The target surface posed a mixed chemical problem: an oily patch ringed by charge. Phe42, Ile43, Ala45, Val65, Leu70, Leu72 and Leu73 of the target offered greasy contact area, while Lys41, Lys46 and Arg80 brought positive charge and Glu69 a negative one. A binder therefore had to cover the hydrophobic surface without leaving the charged groups unanswered or facing their own kind. The target was an RNA-binding protein from an unclassified member of the Bacteroidota, possibly only one domain of it.

Target sequence: MRRSNTQPISAILKLVFSDLNIEKKLKEVELMNSWEEVTGKFIAAKTKNMYIKNKVLYVSIESSVMRNELILLREGLINRLNEKCGQEVITGIVIR

The binder was an antibody Fv, a heavy-chain and a light-chain variable domain. Residues are numbered sequentially along each chain, not by an antibody scheme.

Starting binder sequence: VH: EVQLVESGGSVVQPGRALRLSCAASGITISDYHMYWVRQAPGKGLEWLGVIYAGSGSTYYADSVKGRFTISRDNSKNTLYLQMNSLRIEDTAVYYCAKAAYGIGPFDNYEDVWGQGTTVTVSS VL: QSVLTQPRSVSGSPGQSVTISCTGTSSDVGDLDFLSWYQQHPGKAPKFMIYDASKRASGVPDRFSGSKSGNTASLIISGLQAEDEADYYCSSVDDDFVQVFGGGTQLTVL

The two are predicted to dock like this:
Amino acid sequence: MRRSNTQPISAILKLVFSDLNIEKKLKEVELMNSWEEVTGKFIAAKTKNMYIKNKVLYVSIESSVMRNELILLREGLINRLNEKCGQEVITGIVIR
Amino acid sequence: EVQLVESGGSVVQPGRALRLSCAASGITISDYHMYWVRQAPGKGLEWLGVIYAGSGSTYYADSVKGRFTISRDNSKNTLYLQMNSLRIEDTAVYYCAKAAYGIGPFDNYEDVWGQGTTVTVSS
Amino acid sequence: QSVLTQPRSVSGSPGQSVTISCTGTSSDVGDLDFLSWYQQHPGKAPKFMIYDASKRASGVPDRFSGSKSGNTASLIISGLQAEDEADYYCSSVDDDFVQVFGGGTQLTVL
Repeated sequence: MRRSNTQPISAILKLVFSDLNIEKKLKEVELMNSWEEVTGKFIAAKTKNMYIKNKVLYVSIESSVMRNELILLREGLINRLNEKCGQEVITGIVIR
Repeated sequence: EVQLVESGGSVVQPGRALRLSCAASGITISDYHMYWVRQAPGKGLEWLGVIYAGSGSTYYADSVKGRFTISRDNSKNTLYLQMNSLRIEDTAVYYCAKAAYGIGPFDNYEDVWGQGTTVTVSS
Repeated sequence: QSVLTQPRSVSGSPGQSVTISCTGTSSDVGDLDFLSWYQQHPGKAPKFMIYDASKRASGVPDRFSGSKSGNTASLIISGLQAEDEADYYCSSVDDDFVQVFGGGTQLTVL
């Protein structure tokens, strides 16, 4: 229970870190949910798995032709996905 | 409104070359996969090849691979089909089209075709 | 043969419904999630009618509908009208964006 209007500095830092971690997770979900809008429905339908680790988006696509084309577009994809989130959520994409 | 207008169709002898043009308006052609299709008299539709949005990579049907080349001039918003070593069986109406499906944010389900240009190969 | 098989012709009377089938003959086109239908009147370019097997393109009357089951797609035209007399093509796109067309179906309105 708090007995004054002040909180210990450690408690304030934990609340800030918890809020930042939740916001980070929400932005990662927002970015991944933007995949179809950015790549189109055809690519999205062919994307098997998708996750973010250490600011890198990992996607799985079976077609080697499709993977090769996406690799050529990688910097544009990063920029547009981050724009949809309003911040830098990822710095790279791995297409496998 | 999106419009594609083909031109350059003519009557040519076998073995000759011909270049078709497809002028686009209402879209930026480099944003979309663009393709060529032909239809011989009384026959069905035959896909010839595609140029990919962005990268400009090209792929061709086996029937024309090695003889036909797709290119684009983004400054003129124009797609080209260079046809070399023409044969009598290349006689057809040639259409350019904007693909409904592609890579990128411009995948909008709208497939748009031009009115066609006629190539006749006869000796 | 074409990897997309259509009947050569179908016919119907004004006001009736007709169905035009399109069957994939290989695994590359078997699920038909991205199948399209085109209408072509004589001397005209094909008109885009249906995409994603079942969704109507802009300006297409809702008497035109599409469906799929297994490796067969269907174009259904209800309330058949004289101007529906045309050739109809199905088309599918593979993972390399190669487009395949069916052989076409001639619809006659009697």

Every pose and every ranking below came from a structure prediction model's reading of the interface; nothing was measured at the bench, and whether any of these designs binds is unknown. Each variant was compared with the template, meaning the best design up to that point.

In the starting design, heavy-chain Asp107, in CDR-H3, lay against target Gly40 and its side chain hydrogen-bonded to the backbone of target Lys41 and Phe42. The first variant carried the substitution Asp107 to Tyr, and it scored far below the template, which stayed as it was. The tyrosine had no reliably modelled position. A likely reason is that the larger aromatic ring could not replace the compact, charged acceptor.

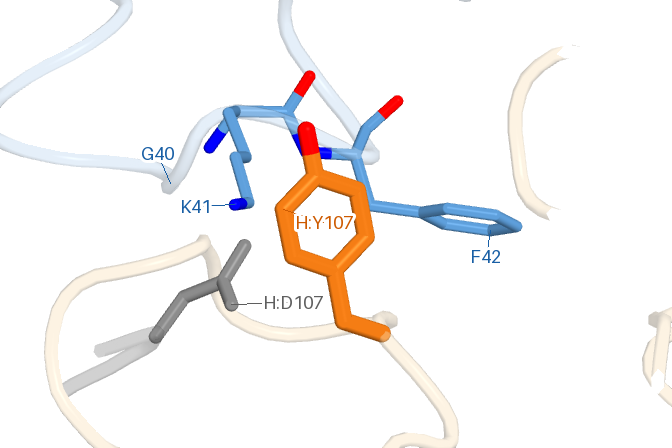
Heavy-chain Asp107 to Tyr, the variant laid onto the earlier design's pose, with the old side chain in gray, the new one in orange and target Gly40, Lys41 and Phe42 in blue. Throughout, dashed lines are the polar contacts of just the one model drawn; the description keeps to bonds found in a majority of the models.

Heavy-chain Tyr52 to Asp, in CDR-H2, was predicted to bind worse, and the template was kept. Tyr52 had rested on target Val65 and Glu69. Asp52 still touched Glu69 but set one negative charge near another, which probably cost more than was returned by a new hydrogen bond from heavy-chain Tyr59 to Glu69 and a new contact between light-chain Phe97 and Val65.

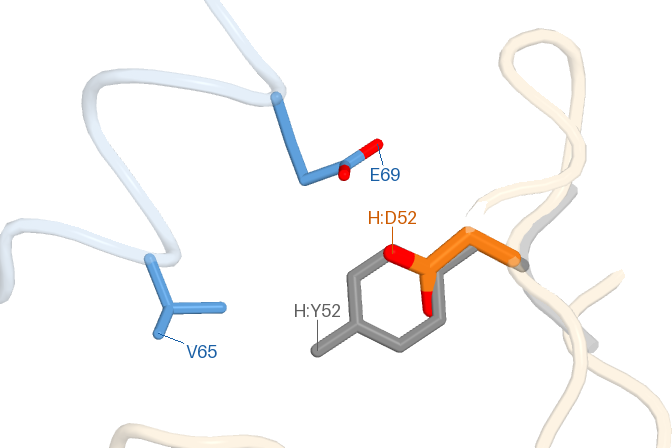
Heavy-chain Tyr52 to Asp beside target Val65 and Glu69.

The next variant combined heavy-chain Ser55 to Leu, in CDR-H2, with light-chain Asp52 to Val, in CDR-L2. Its predicted affinity was far lower, so neither substitution was carried forward. Ser55 had hydrogen-bonded to target Glu69, and light-chain Asp52 had formed a salt bridge with target Lys41. Neither replacement was placed with confidence. Both were oily side chains that could not restore those polar links, though the pair leaves their separate costs unknown.

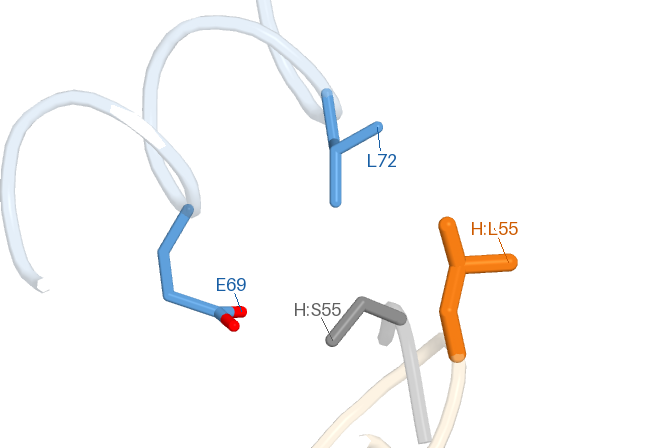
Heavy-chain Ser55 to Leu near target Glu69 and Leu72.

Light-chain Val93 to Pro, in CDR-L3, ranked higher than the template and became the new one. Valine had packed against target Phe42, and proline did the same. The listed contacts therefore do not explain the gain; they show only that a small nonpolar residue was kept against the aromatic ring.

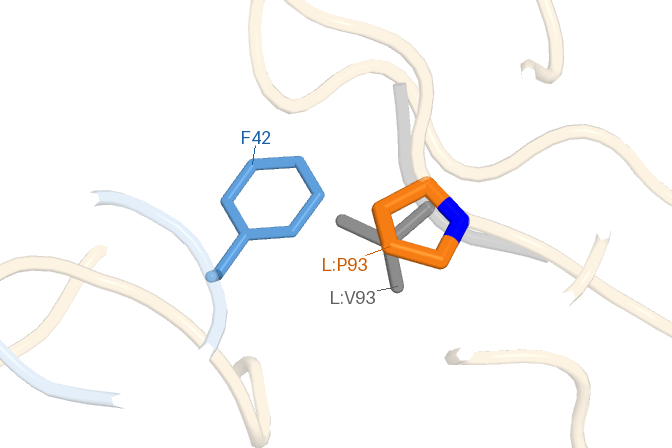
Light-chain Val93 to Pro against target Phe42.

With heavy-chain Gly102 to Tyr, in CDR-H3, predicted binding was reduced, and the template stood. Glycine had made only marginal contact with target Thr39 and Ile43. The much larger tyrosine added no more than a slight touch on Phe42, so its extra bulk bought little. The contacts do not show why the result was worse rather than neutral.

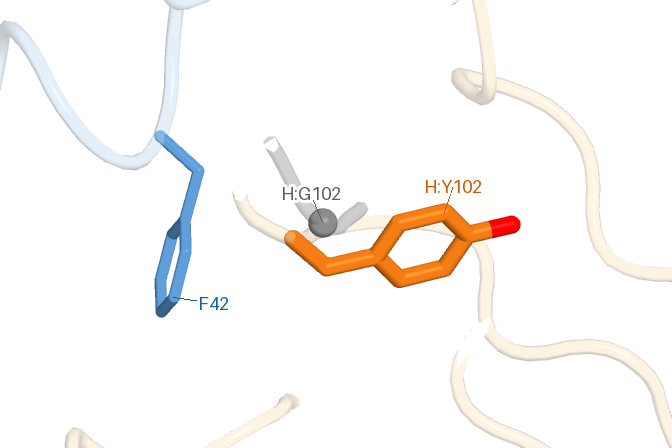
Heavy-chain Gly102 to Tyr near target Phe42.

Two heavy-chain substitutions, Ser55 to Asn and Asp107 to Gln, were then made together, and the variant scored below the template, which was retained. Ser55 had hydrogen-bonded to target Glu69, partly through its backbone; Asn55 lay on Leu72 instead. Asp107 had rested on Gly40, whereas the Gln107 side chain hydrogen-bonded to the backbone of Thr39. The loss of the Glu69 link may have mattered, but the two effects cannot be separated.

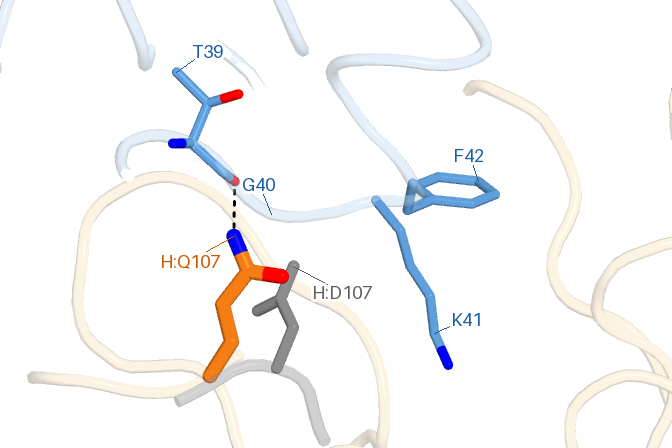
Heavy-chain Asp107 to Gln near target Thr39, Gly40, Lys41 and Phe42.

Light-chain Phe34 to Ile, in CDR-L1, was predicted to bind far worse, leaving the template in place. Phenylalanine had spread over target Lys41, Phe42 and Ala45, while isoleucine had no dependable modelled position. The smaller side chain, lacking an aromatic face, probably could not cover the same surface.

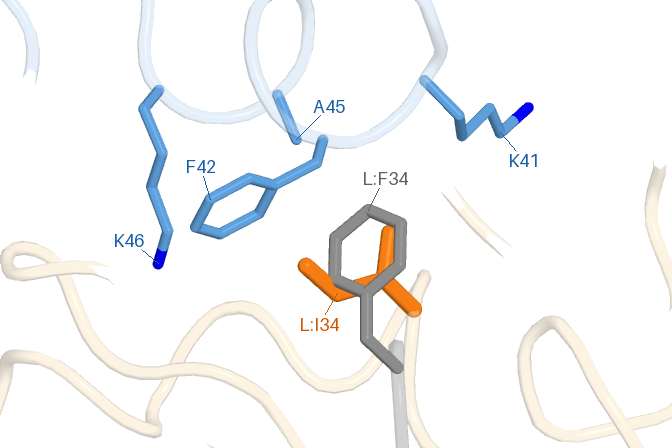
Light-chain Phe34 to Ile near target Lys41, Phe42, Ala45 and Lys46.

A double variant in CDR-H2, heavy-chain Gly54 to Leu with Ser55 to Thr, ranked above the template, and both substitutions were carried forward. Gly54 had only grazed target Glu69, but Leu54 packed on Leu73. Thr55 kept a hydrogen bond to Glu69 and added contact with Leu72 and Leu73. More nonpolar coverage is a plausible reason, despite the loss of a light-chain Asp95 hydrogen bond to Ser63. The credit belongs to the pair.

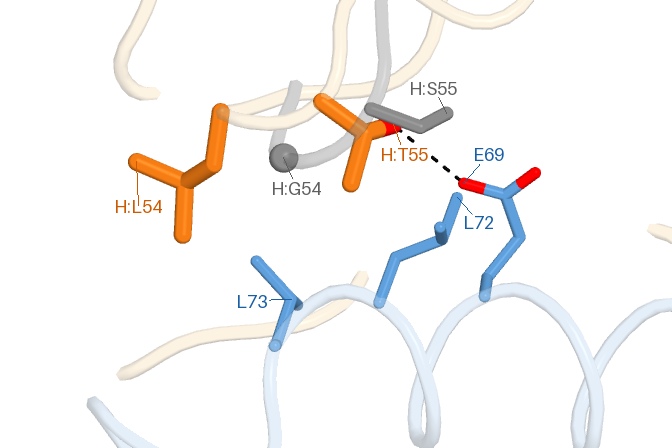
Heavy-chain Ser55 to Thr and Gly54 to Leu, the old binder laid onto the new pose, with target Glu69, Leu72 and Leu73.

Heavy-chain Pro105 to Asp, in CDR-H3, and light-chain Phe34 to Tyr were tested together; predicted affinity was lower, and the template was unchanged. Pro105 had packed on target Arg80, and Asp105 formed a salt bridge with it. Tyr34 kept contact with Lys41 and Phe42 but lost Ala45. Elsewhere, heavy-chain Tyr59 lost its hydrogen bond to Glu69. The new salt bridge evidently did not offset the other changes, but the costly substitution cannot be identified.

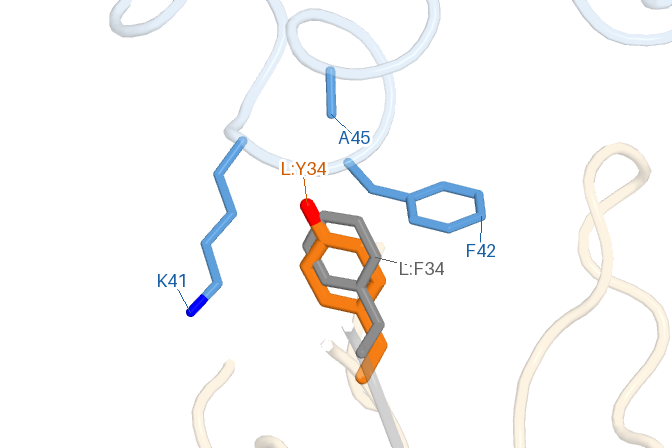
Light-chain Phe34 to Tyr near target Lys41, Phe42 and Ala45.

Heavy-chain Asp107 to Tyr was repeated on the updated template, and once more it scored far below. The design carried forward did not change. Here the Asp107 side chain hydrogen-bonded to the backbone of target Lys41, and tyrosine again lacked a trustworthy pose. The same inference holds: a bulky aromatic ring was a poor substitute for a small acidic group.

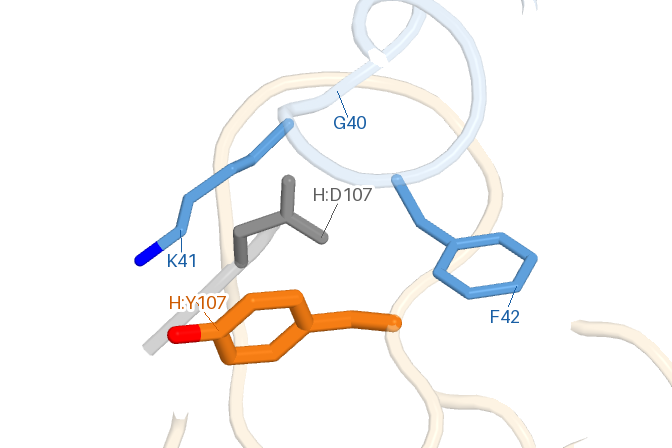
Heavy-chain Asp107 to Tyr on the updated template, the variant laid onto the earlier design's pose, with target Gly40, Lys41 and Phe42.

Heavy-chain Ile103 to Val, in CDR-H3, ranked lower, so isoleucine remained. Both side chains packed on target Ile43, and the valine variant even gained a backbone hydrogen bond between heavy-chain Gly104 and Val38. Valine is smaller, however, and probably filled the hydrophobic surface less fully.

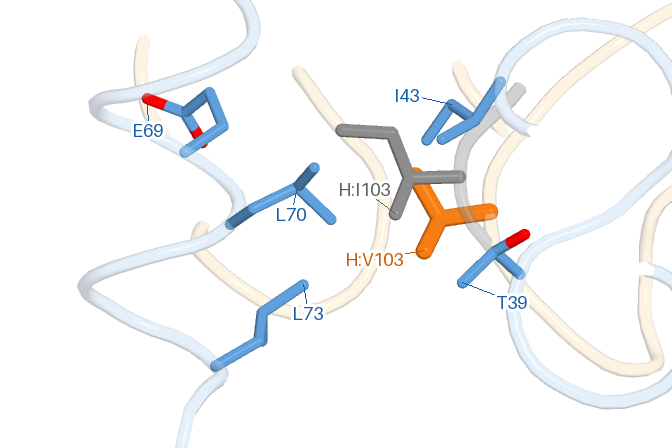
Heavy-chain Ile103 to Val near target Thr39, Ile43, Glu69, Leu70 and Leu73.

Predicted binding was also reduced by heavy-chain Tyr101 to Phe, in CDR-H3, and the template kept its tyrosine. Tyr101 had packed on target Lys41 and Phe42; Phe101 retained only Phe42. The missing hydroxyl may have weakened the fit beside the charged lysine. Backbone hydrogen bonding by heavy-chain Gly104 also moved from Thr39 to Val38, while light-chain Asp95 regained its link to Ser63.

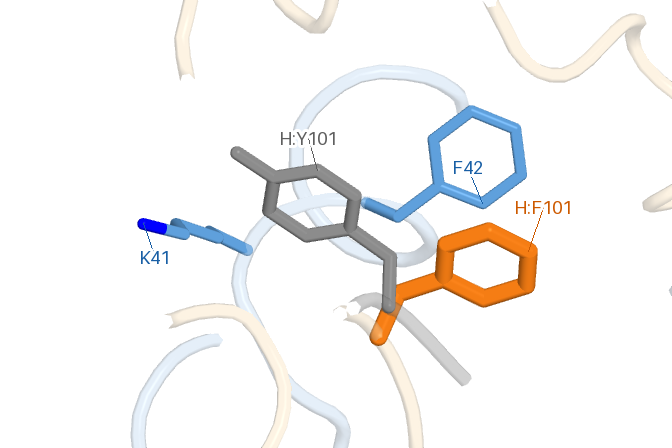
Heavy-chain Tyr101 to Phe near target Lys41 and Phe42.

Heavy-chain Thr55 to Arg scored below the template and was not adopted. Threonine had hydrogen-bonded to target Glu69 and packed on Leu72 and Leu73, but arginine kept only Leu72. Although its charge was opposite to that of Glu69, no salt bridge was modelled. The long side chain probably gave up a compact polar contact, and heavy-chain Ser57 lost its hydrogen bond to Glu69 as well.

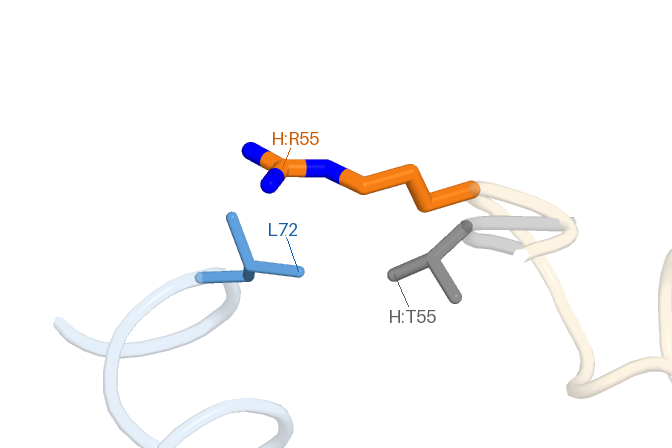
Heavy-chain Thr55 to Arg, the old binder laid onto the new pose, with target Leu72.

Heavy-chain Gly104 to Ala, in CDR-H3, was predicted to bind worse, and glycine stayed in the template. Its backbone hydrogen bond with target Thr39 survived, and alanine added contact with Thr39 and a backbone hydrogen bond to Arg80. Yet heavy-chain Thr55 lost Leu73, Ser57 lost its hydrogen bond to Glu69, and Tyr59 lost Val65. Even one added methyl group may have disturbed the fit across the interface.

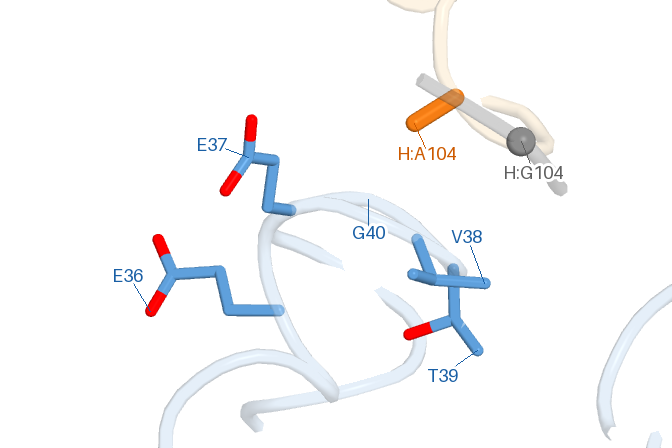
Heavy-chain Gly104 to Ala near target Glu36, Glu37, Val38, Thr39 and Gly40.

For heavy-chain Pro105 to Arg, predicted affinity was lower, and the template was again retained. The neutral proline had packed on target Arg80. Arginine instead placed positive charge close to both Arg80 and Lys84, and repulsion is the likely reason for the drop.

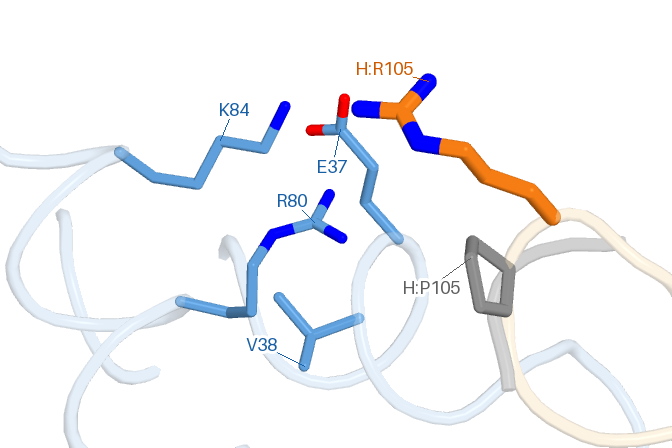
Heavy-chain Pro105 to Arg near target Glu37, Val38, Arg80 and Lys84.

Heavy-chain Thr55 to Ser and light-chain Phe34 to Met, made together, ranked far below the template, so both were dropped. Ser55 kept hydrogen bonds to target Glu69 but lost packing on Leu72 and Leu73. Met34 held Lys41 and Phe42 but not Ala45. Reduced nonpolar contact at both sites fits the result, without showing which site mattered more.

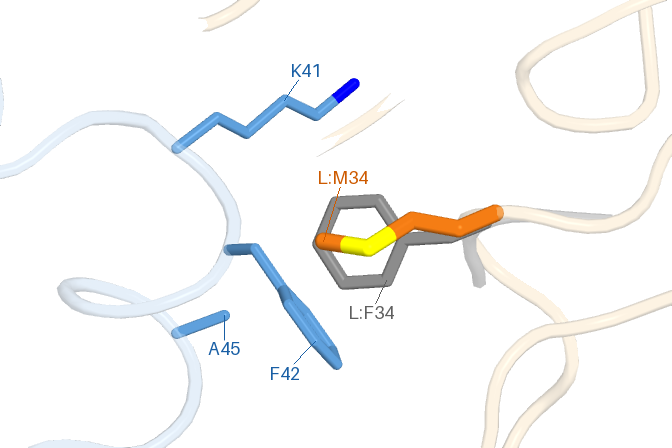
Light-chain Phe34 to Met near target Lys41, Phe42 and Ala45.

Heavy-chain Leu54 to Ile, in CDR-H2, scored above the template and replaced it. Leu54 had packed on target Leu73; Ile54 reached Glu69, Leu72 and Leu73 and made a backbone hydrogen bond to Glu69. This broader contact probably outweighed the loss of heavy-chain Ser57's hydrogen bond to Glu69 and Tyr52's contact with the same residue.

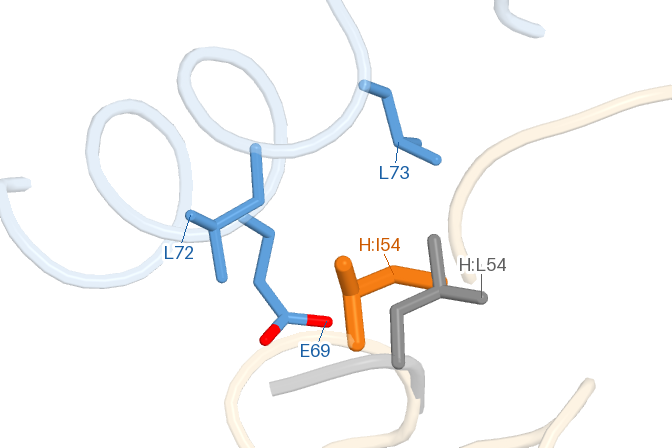
Heavy-chain Leu54 to Ile, the old binder laid onto the new pose, with target Glu69, Leu72 and Leu73.

Heavy-chain Thr55 to Lys was predicted to bind far worse and was rejected. Threonine had touched target Asn68, Glu69 and Leu72 and hydrogen-bonded to Glu69; lysine kept only Leu72. As with arginine, opposite charge produced no modelled salt bridge. Neighboring Ile54 also lost its contacts with Glu69, suggesting that the long side chain suited this spot poorly.

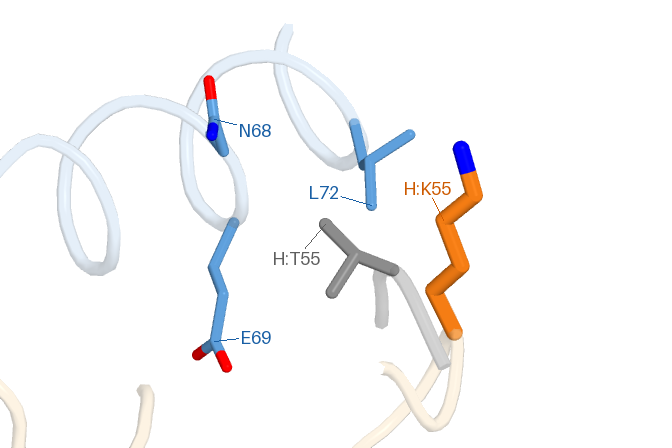
Heavy-chain Thr55 to Lys near target Asn68, Glu69 and Leu72.

The overall best was therefore the template carrying light-chain Pro93 and heavy-chain Ile54 and Thr55. It ranked far above the starting design, with a confidently modelled interface.

Final binder sequence: VH: EVQLVESGGSVVQPGRALRLSCAASGITISDYHMYWVRQAPGKGLEWLGVIYAITGSTYYADSVKGRFTISRDNSKNTLYLQMNSLRIEDTAVYYCAKAAYGIGPFDNYEDVWGQGTTVTVSS VL: QSVLTQPRSVSGSPGQSVTISCTGTSSDVGDLDFLSWYQQHPGKAPKFMIYDASKRASGVPDRFSGSKSGNTASLIISGLQAEDEADYYCSSPDDDFVQVFGGGTQLTVL

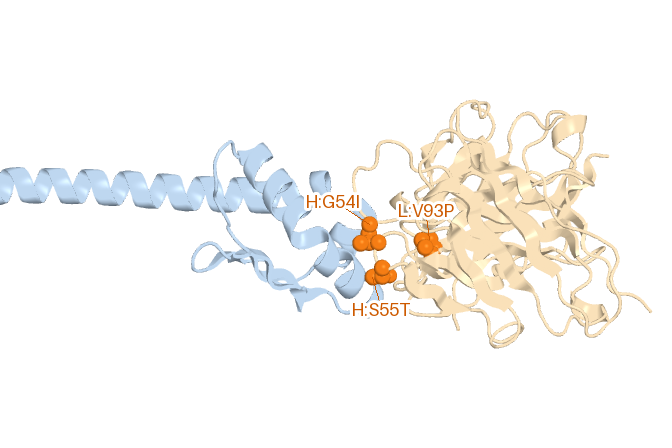
The whole final complex, with the target in pale blue, the binder in pale orange and the side chains that differ from the start shown as orange spheres.

Taken together, the predictions favored a binder that covered the oily patch closely and met its charged rim with small, well-matched polar groups. On the heavy chain, position 54 favored a nonpolar side chain, with isoleucine ahead of leucine. Position 55 favored threonine, which combined a hydrogen bond to target Glu69 with nonpolar contact; long, positively charged replacements ranked lower, while the evidence on serine, asparagine and leucine came from paired substitutions. Tyrosine was preferred over aspartate at 52 and over phenylalanine at 101, and isoleucine over valine at 103. Glycine was favored at 102 and 104, where added bulk did not help.

Heavy-chain Asp107 should be kept compact and acidic: tyrosine failed there on two templates, though glutamine was tried only in a pair. At 105, neutral proline was favored over arginine, which crowded the target's positive charges; aspartate remains unresolved because it was paired. On the light chain, position 34 called for phenylalanine. Isoleucine alone was much worse, while tyrosine and methionine appeared only in losing pairs. Proline was favored at 93, for reasons the contacts do not reveal. Light-chain Asp52 and Asp95 formed salt bridges with target Lys41 and Lys46 and are sensible to retain, but neither was tested alone. The main things to avoid were like charges facing each other, undersized side chains over the hydrophobic patch, and bulk where the loops lay close.